The binder covers a largely hydrophobic, helical surface of the target, an SprT-like protein from an uncultured Caudovirales phage. Aromatic and aliphatic side chains fill the middle of this surface, with charged residues, loops and strands around its rim.

Target sequence: MKTNTKPLIPRLIRVGNKRYSVEVIEALLDKQQLGRIQYGEQRIQIGMRNGVTNRKRSAADVRDSFWHELVHAILYDMGRHNLNRDEAFVLAFASRLSTAIDSARF

Starting design, an 86-residue minibinder: DSKESKKVLKELAKVVIQQLGFDAEEAKSLKKYFKKLFAEDDGPLSPEQEEFIEEFFDALIEVAEEEDSDEEWEEDEDEEEEEEEE

The predicted pose of the binder on its target:
């Protein structure tokens, strides 16, 4: 339908032969983080609040963080560890992807 | 570059296509837009960054083409028994 009416953040997503749980939680333990991935636990956590400002994040911002962590999960599973450590690249790629998804009108 | 890497990247592409509903031409247009945005940032892409972007968009276009060529109409995938393909 028109502009993405489906929920955009799943609770479980497959990456290769692994399954990652995805949780949107009130705030991460490290208040400097907006999202977190734990490869060994196969877990993605996204904070609903900015831990520094304590403000609730927009839905678009929360989705942006999900794409960011998903890109890390994908790069990790592909073995592309140099790119996975390139946080500026992952941030830019995920942010532009998230914006395109949210704004597309084709 | 193994088949396994391409398979994982295709999984990301499928999630994106599910959200966007793009056909192959729209995916090609998105590739051009995406690369233009990166070129407008500072500096050119490294070879590794460029390869990943190309591989991702190749997978995205391939997924978009698969949906265009399916006859199984609608949302796909098969909830009836004909087989298809999707």
């Amino acid at each position: 339908m028109k502009t993405n009416t489906k929920p955009l953040i799943p609770r479980l997503i497959r990456v290769g032969n692994k399954r990652y749980s995805v949780e949107v939680i009130e705030a991460l333990l490290d208040k400097q983080q907006l999202g977190r991935i734990q490869y060994g636990e196969q877990r993605i956590q996204i904070g609903m609040r900015n831990g520094v400002t304590n403000r609730k994040r927009s839905a678009a911002d929360v989705r942006d963080s999900f794409w960011h962590e998903l890109v890390h999960a994908i790069l990790y599973d592909m073995g592309r560890h140099n790119l996975n450590r390139d946080e500026a690249f992952v941030l830019a790629f995920a942010s532009r992807l998230s914006t395109a998804i949210d704004s597309a009108r084709f | 570059d193994s088949k396994e890497s391409k398979k994982v990247l295709k999984e990301l592409a499928k999630v994106v296509i599910q959200q966007l509903g793009f056909d192959a031409e729209e995916a090609k247009s998105l590739k051009k837009y995406f690369k233009k945005l990166f070129a407008e940032d500072d500096g050119p892409l490294s070879p590794e960054q460029e390869e990943f972007i190309e591989e991702f968009f190749d997978a995205l276009i391939e997924v978009a083409e698969e949906e265009d060529s399916d006859e199984e109409w609608e949302e796909d995938e098969d909830e009836e028994e004909e087989e298809e393909e999707e």

At the start, binder helix 1 lies along target W67, L70, I74, M78 and I101. Helix 2 sets F34 and F38 against the patch around target F93 and R96, while helix 3 places F52 among target L75, M78, L83, F89 and F93.

Every structure here, like every gain, loss or neutral effect, is computed rather than measured. Each step applies its changes to the running best binder.

## Step 1

The changes are F to L at position 22 and L to K at position 37. The predicted effect is neutral, so the starting design remains the running best. In a binder loop, F22 rests on target A104 and F106, contacts that the smaller leucine gives up. On helix 2, lysine lies against target R96 as leucine did, presumably using its hydrocarbon stem.

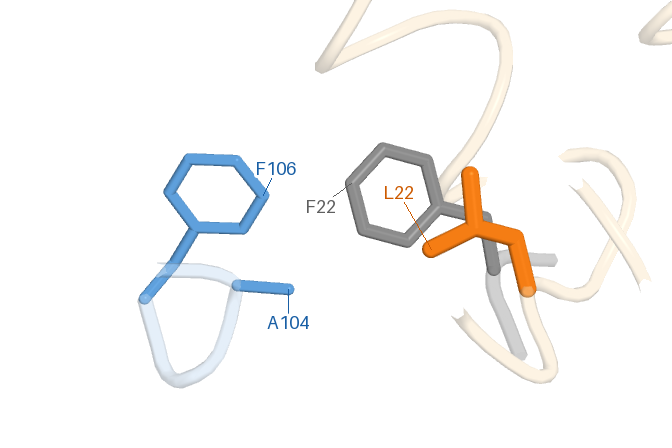
F to L at position 22, with the old side chain in gray, the new one in orange, and target A104 and F106 in blue. These views use one predicted model apiece and draw its polar contacts as dashes; the discussion ignores those that don't recur across predictions.

## Step 2

L to M at position 20 and E to A at position 48 are expected to leave affinity about the same, and neither is kept. Methionine, another flexible hydrophobe, takes over the helix 1 contact with target I101. On helix 3, alanine only grazes target L83, which suggests that the glutamate's packing there contributes little.

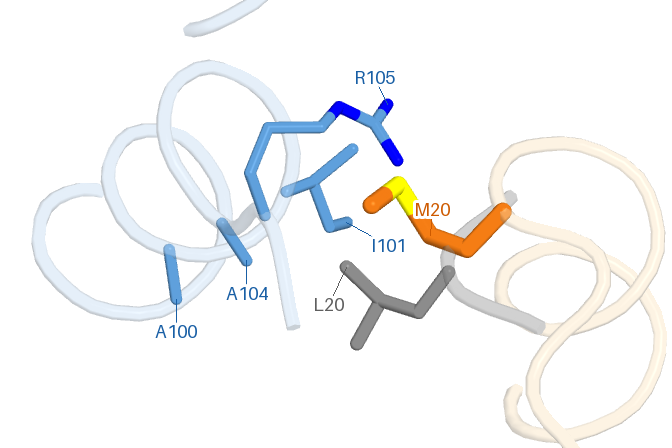
L to M at position 20, beside target A100, I101, A104 and R105.

## Step 3

With S to H at position 5 and F to Y at position 22, the prediction is essentially unchanged, and the running best stands. Binder H5 keeps the packing against target M78 and adds a hydrogen bond to its backbone. Binder Y22 holds target F106 but leaves A104. An added hydrogen bond thus brings no net benefit in this pair.

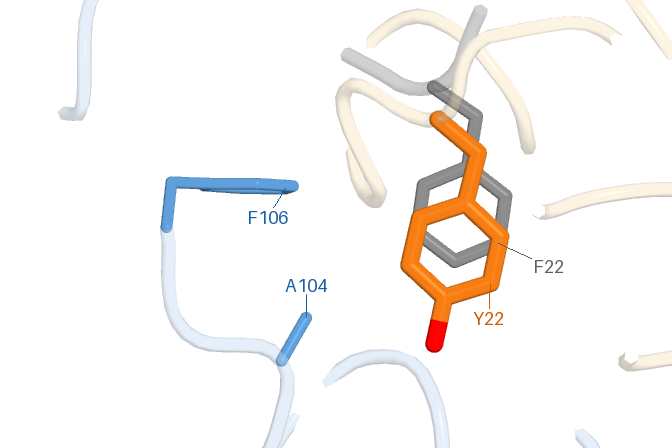
F to Y at position 22, near target A104 and F106.

## Step 4

This step combines F to D at position 34 with E to D at position 55. The predicted effect is negative, and both are dropped. Binder F34 covers target F93, R96 and L97, whereas the short, charged aspartate makes no lasting contact. Shortening binder E55 also breaks its salt bridge to target R80. Either loss could account for the result.

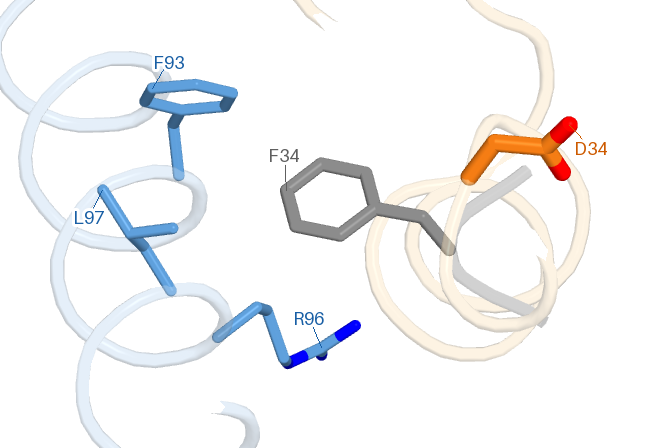
F to D at position 34, with target F93, R96 and L97.

## Step 5

F to I at position 38, together with E to F at position 48, is expected to reduce affinity and is not adopted. The ring of binder F38 spans target F89, A92, F93 and R96, but isoleucine hardly reaches even R96. Binder F48 retains the contact with target L83, so the missing ring at position 38 is the likelier cause.

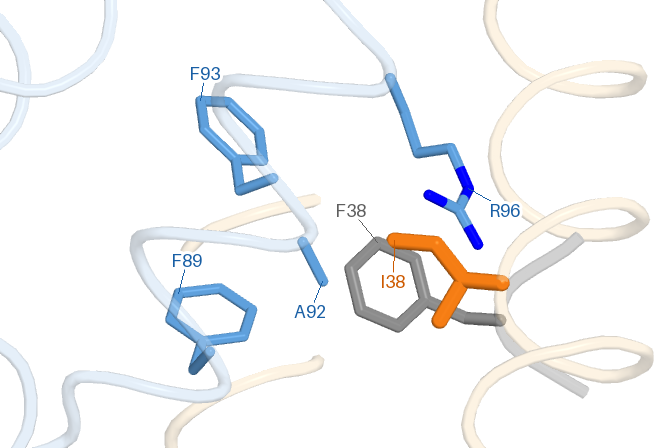
F to I at position 38, facing target F89, A92, F93 and R96.

## Step 6

The changes are S to A at position 5, E to S at position 11 and G to H at position 21. Their predicted effect is positive, and the variant becomes the running best. Binder A5 still meets target M78, and alanine generally favors a helix. Binder S11 preserves the hydrogen bond to the backbone of target G16 and adds packing against target V15.

H21, in the binder loop, has no stable partner, although nearby Q19 now touches target P7 and hydrogen bonds to the backbone of target L8. Helix 1 may sit better overall, but no single change can take the credit.

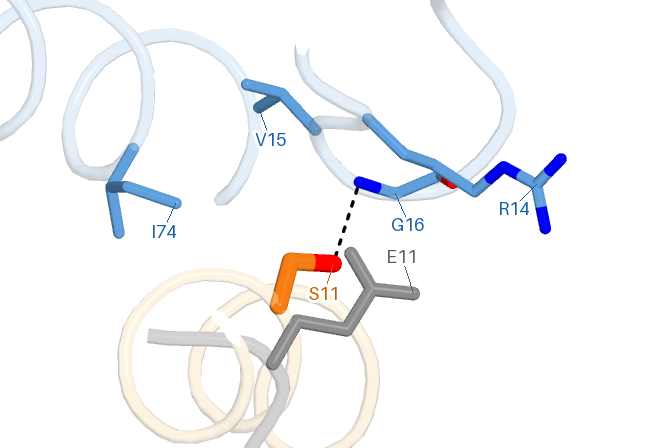
E to S at position 11, near target R14, V15, G16 and I74.

## Step 7

L to I at position 37 and F to W at position 38 have a neutral predicted effect and are left behind. Isoleucine stays against target R96, and tryptophan covers target F89, A92, F93 and R96 just as phenylalanine does. The patch appears to accept a larger aromatic ring without any evident reward for its size.

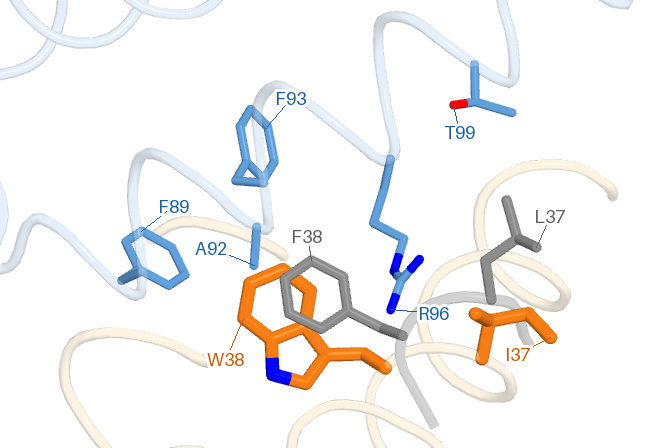
L to I at position 37 and F to W at position 38, with target F89, A92, F93 and R96.

## Step 8

Here V to A at position 8 accompanies I to L at position 53. The pair is expected to enhance affinity and is carried forward. Binder A8 gives up target I74 and M78, keeping only D77, while binder L53 retains target F89 and F93. Meanwhile binder K7 settles against target G16 and N17, hydrogen bonding to the latter. A smaller residue at position 8 may let helix 1 approach that loop, though leucine could also help by suiting helix 3 better.

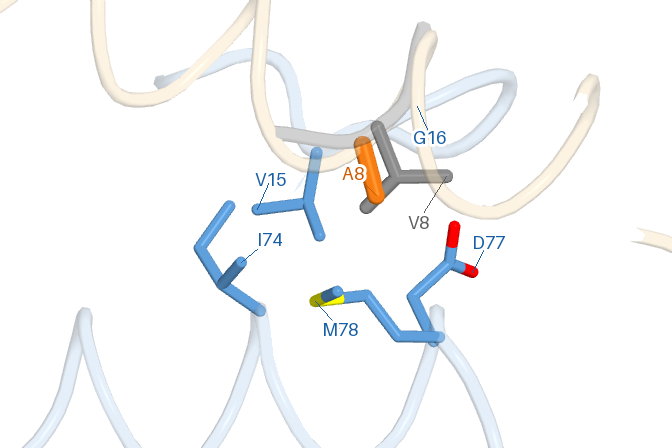
V to A at position 8, among target V15, G16, I74, D77 and M78.

## Step 9

The changes are F to R at position 34, F to T at position 52 and F to I at position 56. The predicted effect is strongly negative, and the running best stays. All of these binder rings lie against target F93, and F52 also reaches target L75, M78, L83 and F89. The variant cannot be placed reliably on the target, so its contacts are unknown. Dismantling the aromatic cluster is a plausible cause.

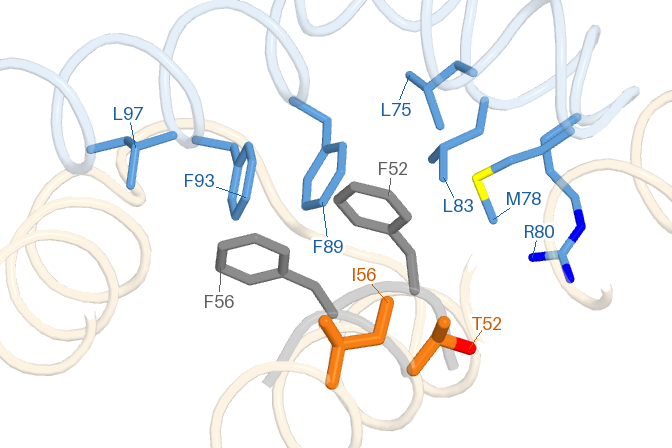
F to T at position 52 and F to I at position 56, with the variant laid onto the earlier design's pose beside target L75, M78, L83, F89 and F93.

## Step 10

D to N at position 42 and E to D at position 77 are expected to reduce affinity, so neither is retained. In the running best, binder loop residue D42 forms a salt bridge with target R96, which neutral asparagine cannot replace. Binder F34 also loses target L97. Position 77, on binder helix 4, has no lasting contact in either form, making the lost charge the more natural explanation.

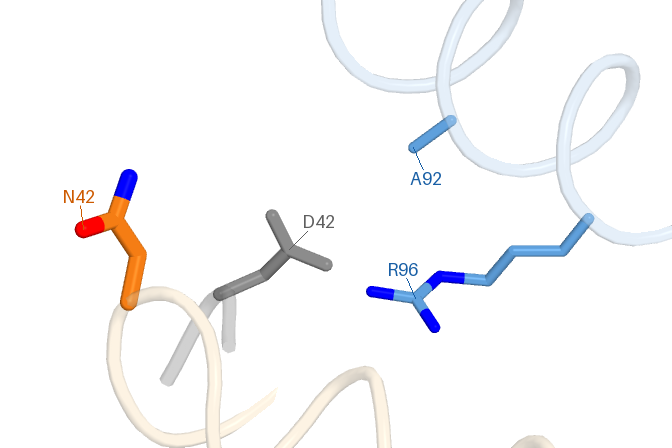
D to N at position 42, near target A92 and R96.

## Step 11

For L to Y at position 30 with Q to L at position 49, the predicted effect is sharply negative, and the variant is set aside. Tyrosine presses on target A100, which leucine only brushed. Binder L49 meets target L83 and F89 but cannot make the glutamine's hydrogen bond to target D86, and binder L53 loses target F89. Crowding by the tyrosine or disturbed packing along helix 3 could outweigh the new hydrophobic contacts.

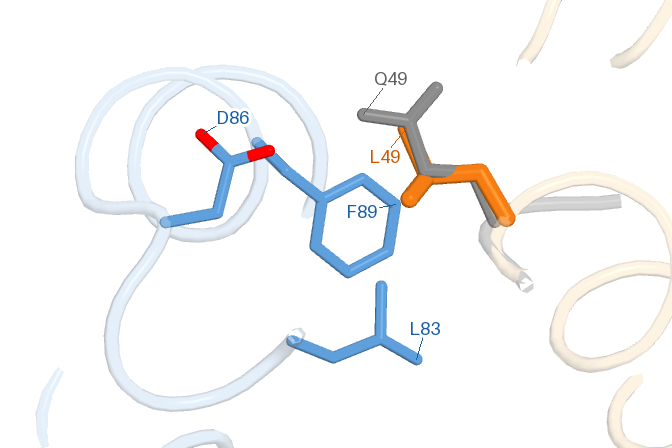
Q to L at position 49, with target L83, D86 and F89.

## Step 12

The changes are A to I at position 8 and F to M at position 52. Expected affinity falls, and both are discarded. Binder I8 regains target I74 and M78, yet binder K7 loses its hold on target G16 and N17, mirroring step 8. Binder M52 keeps target L75, L83 and F89 but lacks the ring's contacts with M78 and F93. Both changes may carry a cost.

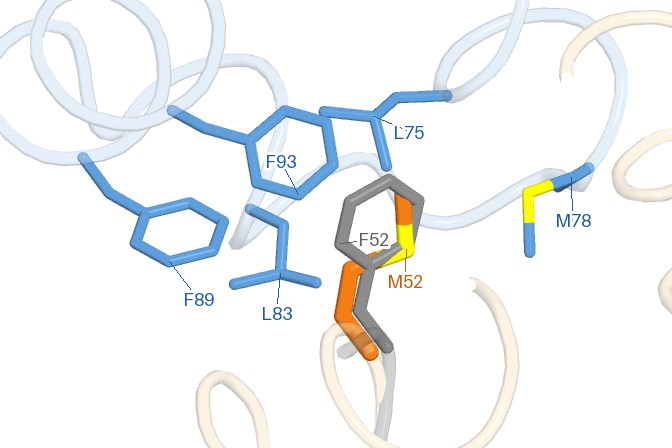
F to M at position 52, among target L75, M78, L83, F89 and F93.

## Step 13

Q to R at position 19 comes with G to V at position 43. The predicted effect is positive, giving a new running best. Going into this step, binder Q19 rests on target W67 and I101 alone. Arginine keeps both, packs against target L8 and hydrogen bonds to the backbone of target P7 and L8. Its long stem and hydrogen-donating tip seem well suited to a hydrophobic patch bordered by backbone carbonyls.

Binder V16 gains target I101, while binder D42 loses its salt bridge to target R96, so that bridge is evidently not indispensable. V43 makes no stable contact but may contribute by reshaping its binder loop.

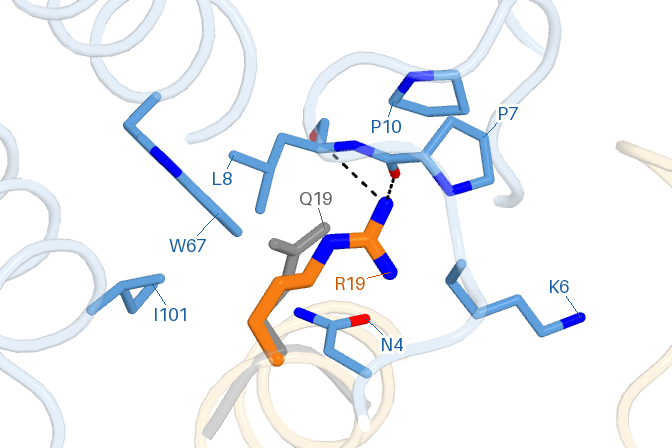
Q to R at position 19, with target P7, L8, W67 and I101.

## Step 14

E to Q at position 26 and Q to G at position 49 leave predicted affinity roughly level and are not taken up. Binder position 26 has no lasting contact before or after. Glycine gives up the hydrogen bond to target D86 and only skims L83 and F89, and binder L53 again loses target F89. Since these losses are tolerated here, the drop in step 11 more likely involves the tyrosine or leucine introduced there.

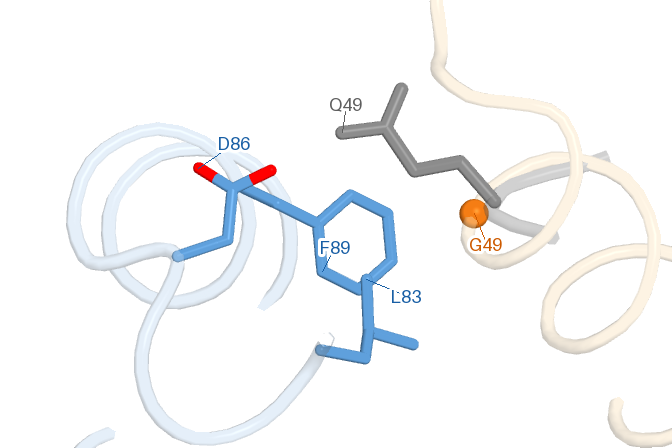
Q to G at position 49, beside target L83, D86 and F89.

## Step 15

This step makes E to Q at position 4, P to K at position 44 and D to A at position 78. Together they are expected to reduce affinity, and the running best holds. Binder Q4 gains a hydrogen bond to the backbone of target D77, while binder A78 loses a marginal contact with target R19. Position 44 stays clear of the target, but binder F38 loses target F93. Removing the proline may loosen the loop after helix 2, though the contacts do not settle the cause.

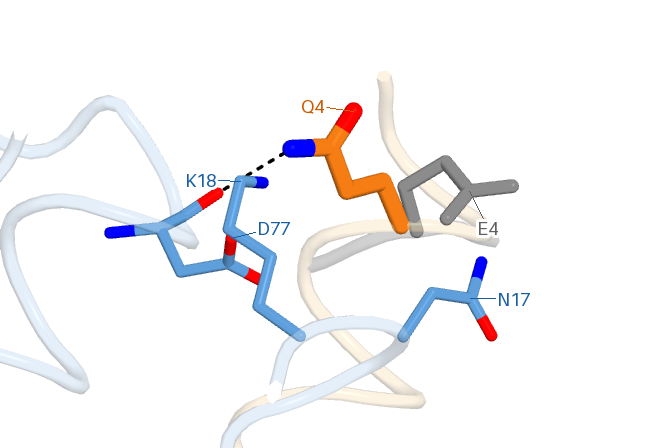
E to Q at position 4, near target N17, K18 and D77.

## Step 16

F to V at position 34 is paired with Q to G at position 49. The predicted effect is strongly negative, and the pair is rejected. Valine fails to engage target F93, R96 and L97, and glycine again gives up target D86. Because the same glycine is tolerated in step 14, the comparison points to position 34, where a hydrophobic side chain apparently also needs the reach of a ring.

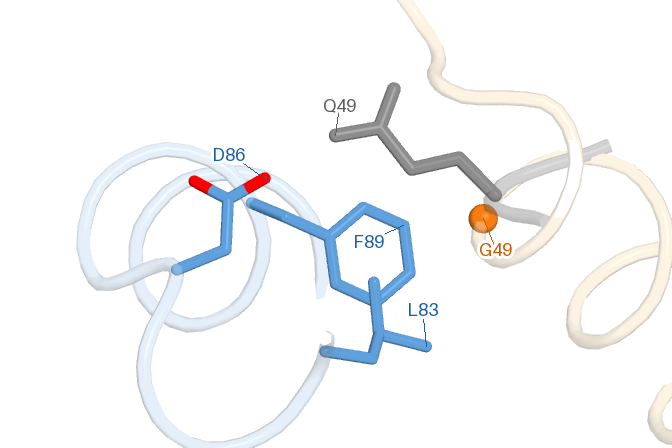
Q to G at position 49, with target L83, D86 and F89.

## Step 17

D to A at position 23 and F to L at position 38 are expected to reduce affinity greatly, and neither is kept. Binder loop position 23 has no regular target partner either way. Binder L38 retains target R96 but loses F89, A92 and F93. Alongside the isoleucine of step 5 and the tryptophan of step 7, this suggests that the patch needs a broad aromatic face.

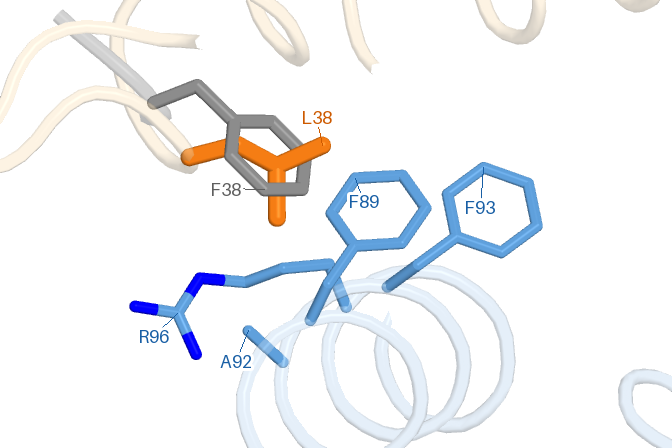
F to L at position 38, facing target F89, A92, F93 and R96.

## Step 18

The changes are K to W at position 7 and L to E at position 45. A large loss of affinity is predicted, so the running best is unchanged. Tryptophan only grazes target G16 and N17 and lacks the lysine's hydrogen bond. Glutamate removes a light contact with target F89 and puts a charge in the binder loop near the aromatic patch.

Packing shifts elsewhere too: despite some new contacts, binder F34 loses target F93 and binder F38 loses target F89. Either change could be unsettling the interface.

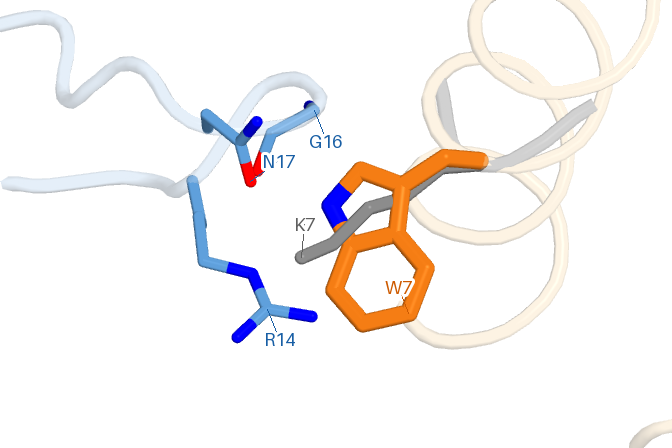
K to W at position 7, near target R14, G16 and N17.

## Step 19

With F to V at position 52 and D to V at position 76, the predicted effect is severely negative, and the variant is dropped. No dependable bound arrangement emerges, so new contacts cannot be read. In the running best, binder D76 has no lasting contact, while F52 fills the space among target L75, M78, L83, F89 and F93. Valine is probably too small to replace it.

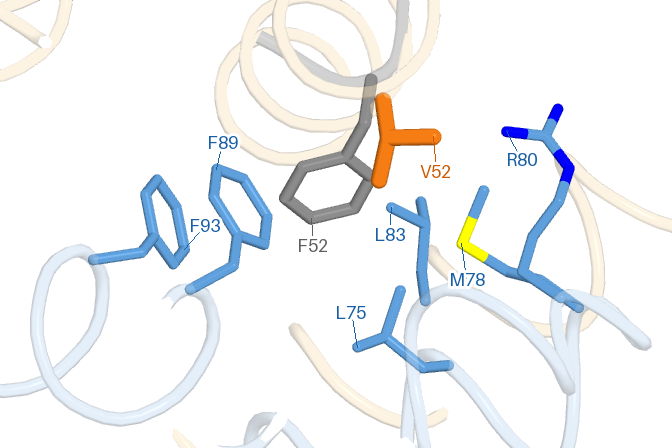
F to V at position 52, with the variant laid onto the earlier design's pose beside target L75, M78, L83, F89 and F93.

## The resulting design

The overall best is the design from step 13, which is predicted to be far better than the start. It carries S to A at position 5, V to A at position 8, E to S at position 11, Q to R at position 19, G to H at position 21, G to V at position 43 and I to L at position 53. Its interface is modelled with confidence.

Final sequence: DSKEAKKALKSLAKVVIQRLHFDAEEAKSLKKYFKKLFAEDDVPLSPEQEEFLEEFFDALIEVAEEEDSDEEWEEDEDEEEEEEEE

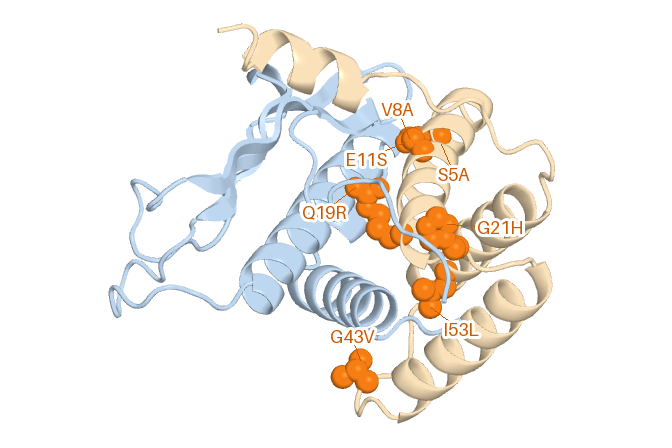
The whole final complex, with the target in pale blue, the binder in pale orange and the side chains that differ from the start as orange spheres.

## What this target wants

The predictions favor an aromatic core around target F89 and F93, carried by binder F34, F38 and F52 and flanked by L53 and F56. Tryptophan is tolerated at position 38. Hydrophobic binder L9, L12, V15, V16 and L20 cover the adjoining surface, and acidic D41 and E55 pair with target R96 and R80, although most of these are never varied.

Along helix 1, the favored designs have small residues at positions 5, 8 and 11, a lysine at 7 that reaches target N17, and an arginine at 19 that reaches the backbone of target P7 and L8. These preferences come from combined changes. Positions 20, 22, 37, 48 and 49 each accept at least one alternative.

The predictions argue most firmly against smaller or non-aromatic side chains at positions 34, 38 and 52. More tentatively, they disfavor bulky residues at 7, 8 and 30, leucine at 49, and changes to D42, P44 or L45 in the binder loop after helix 2.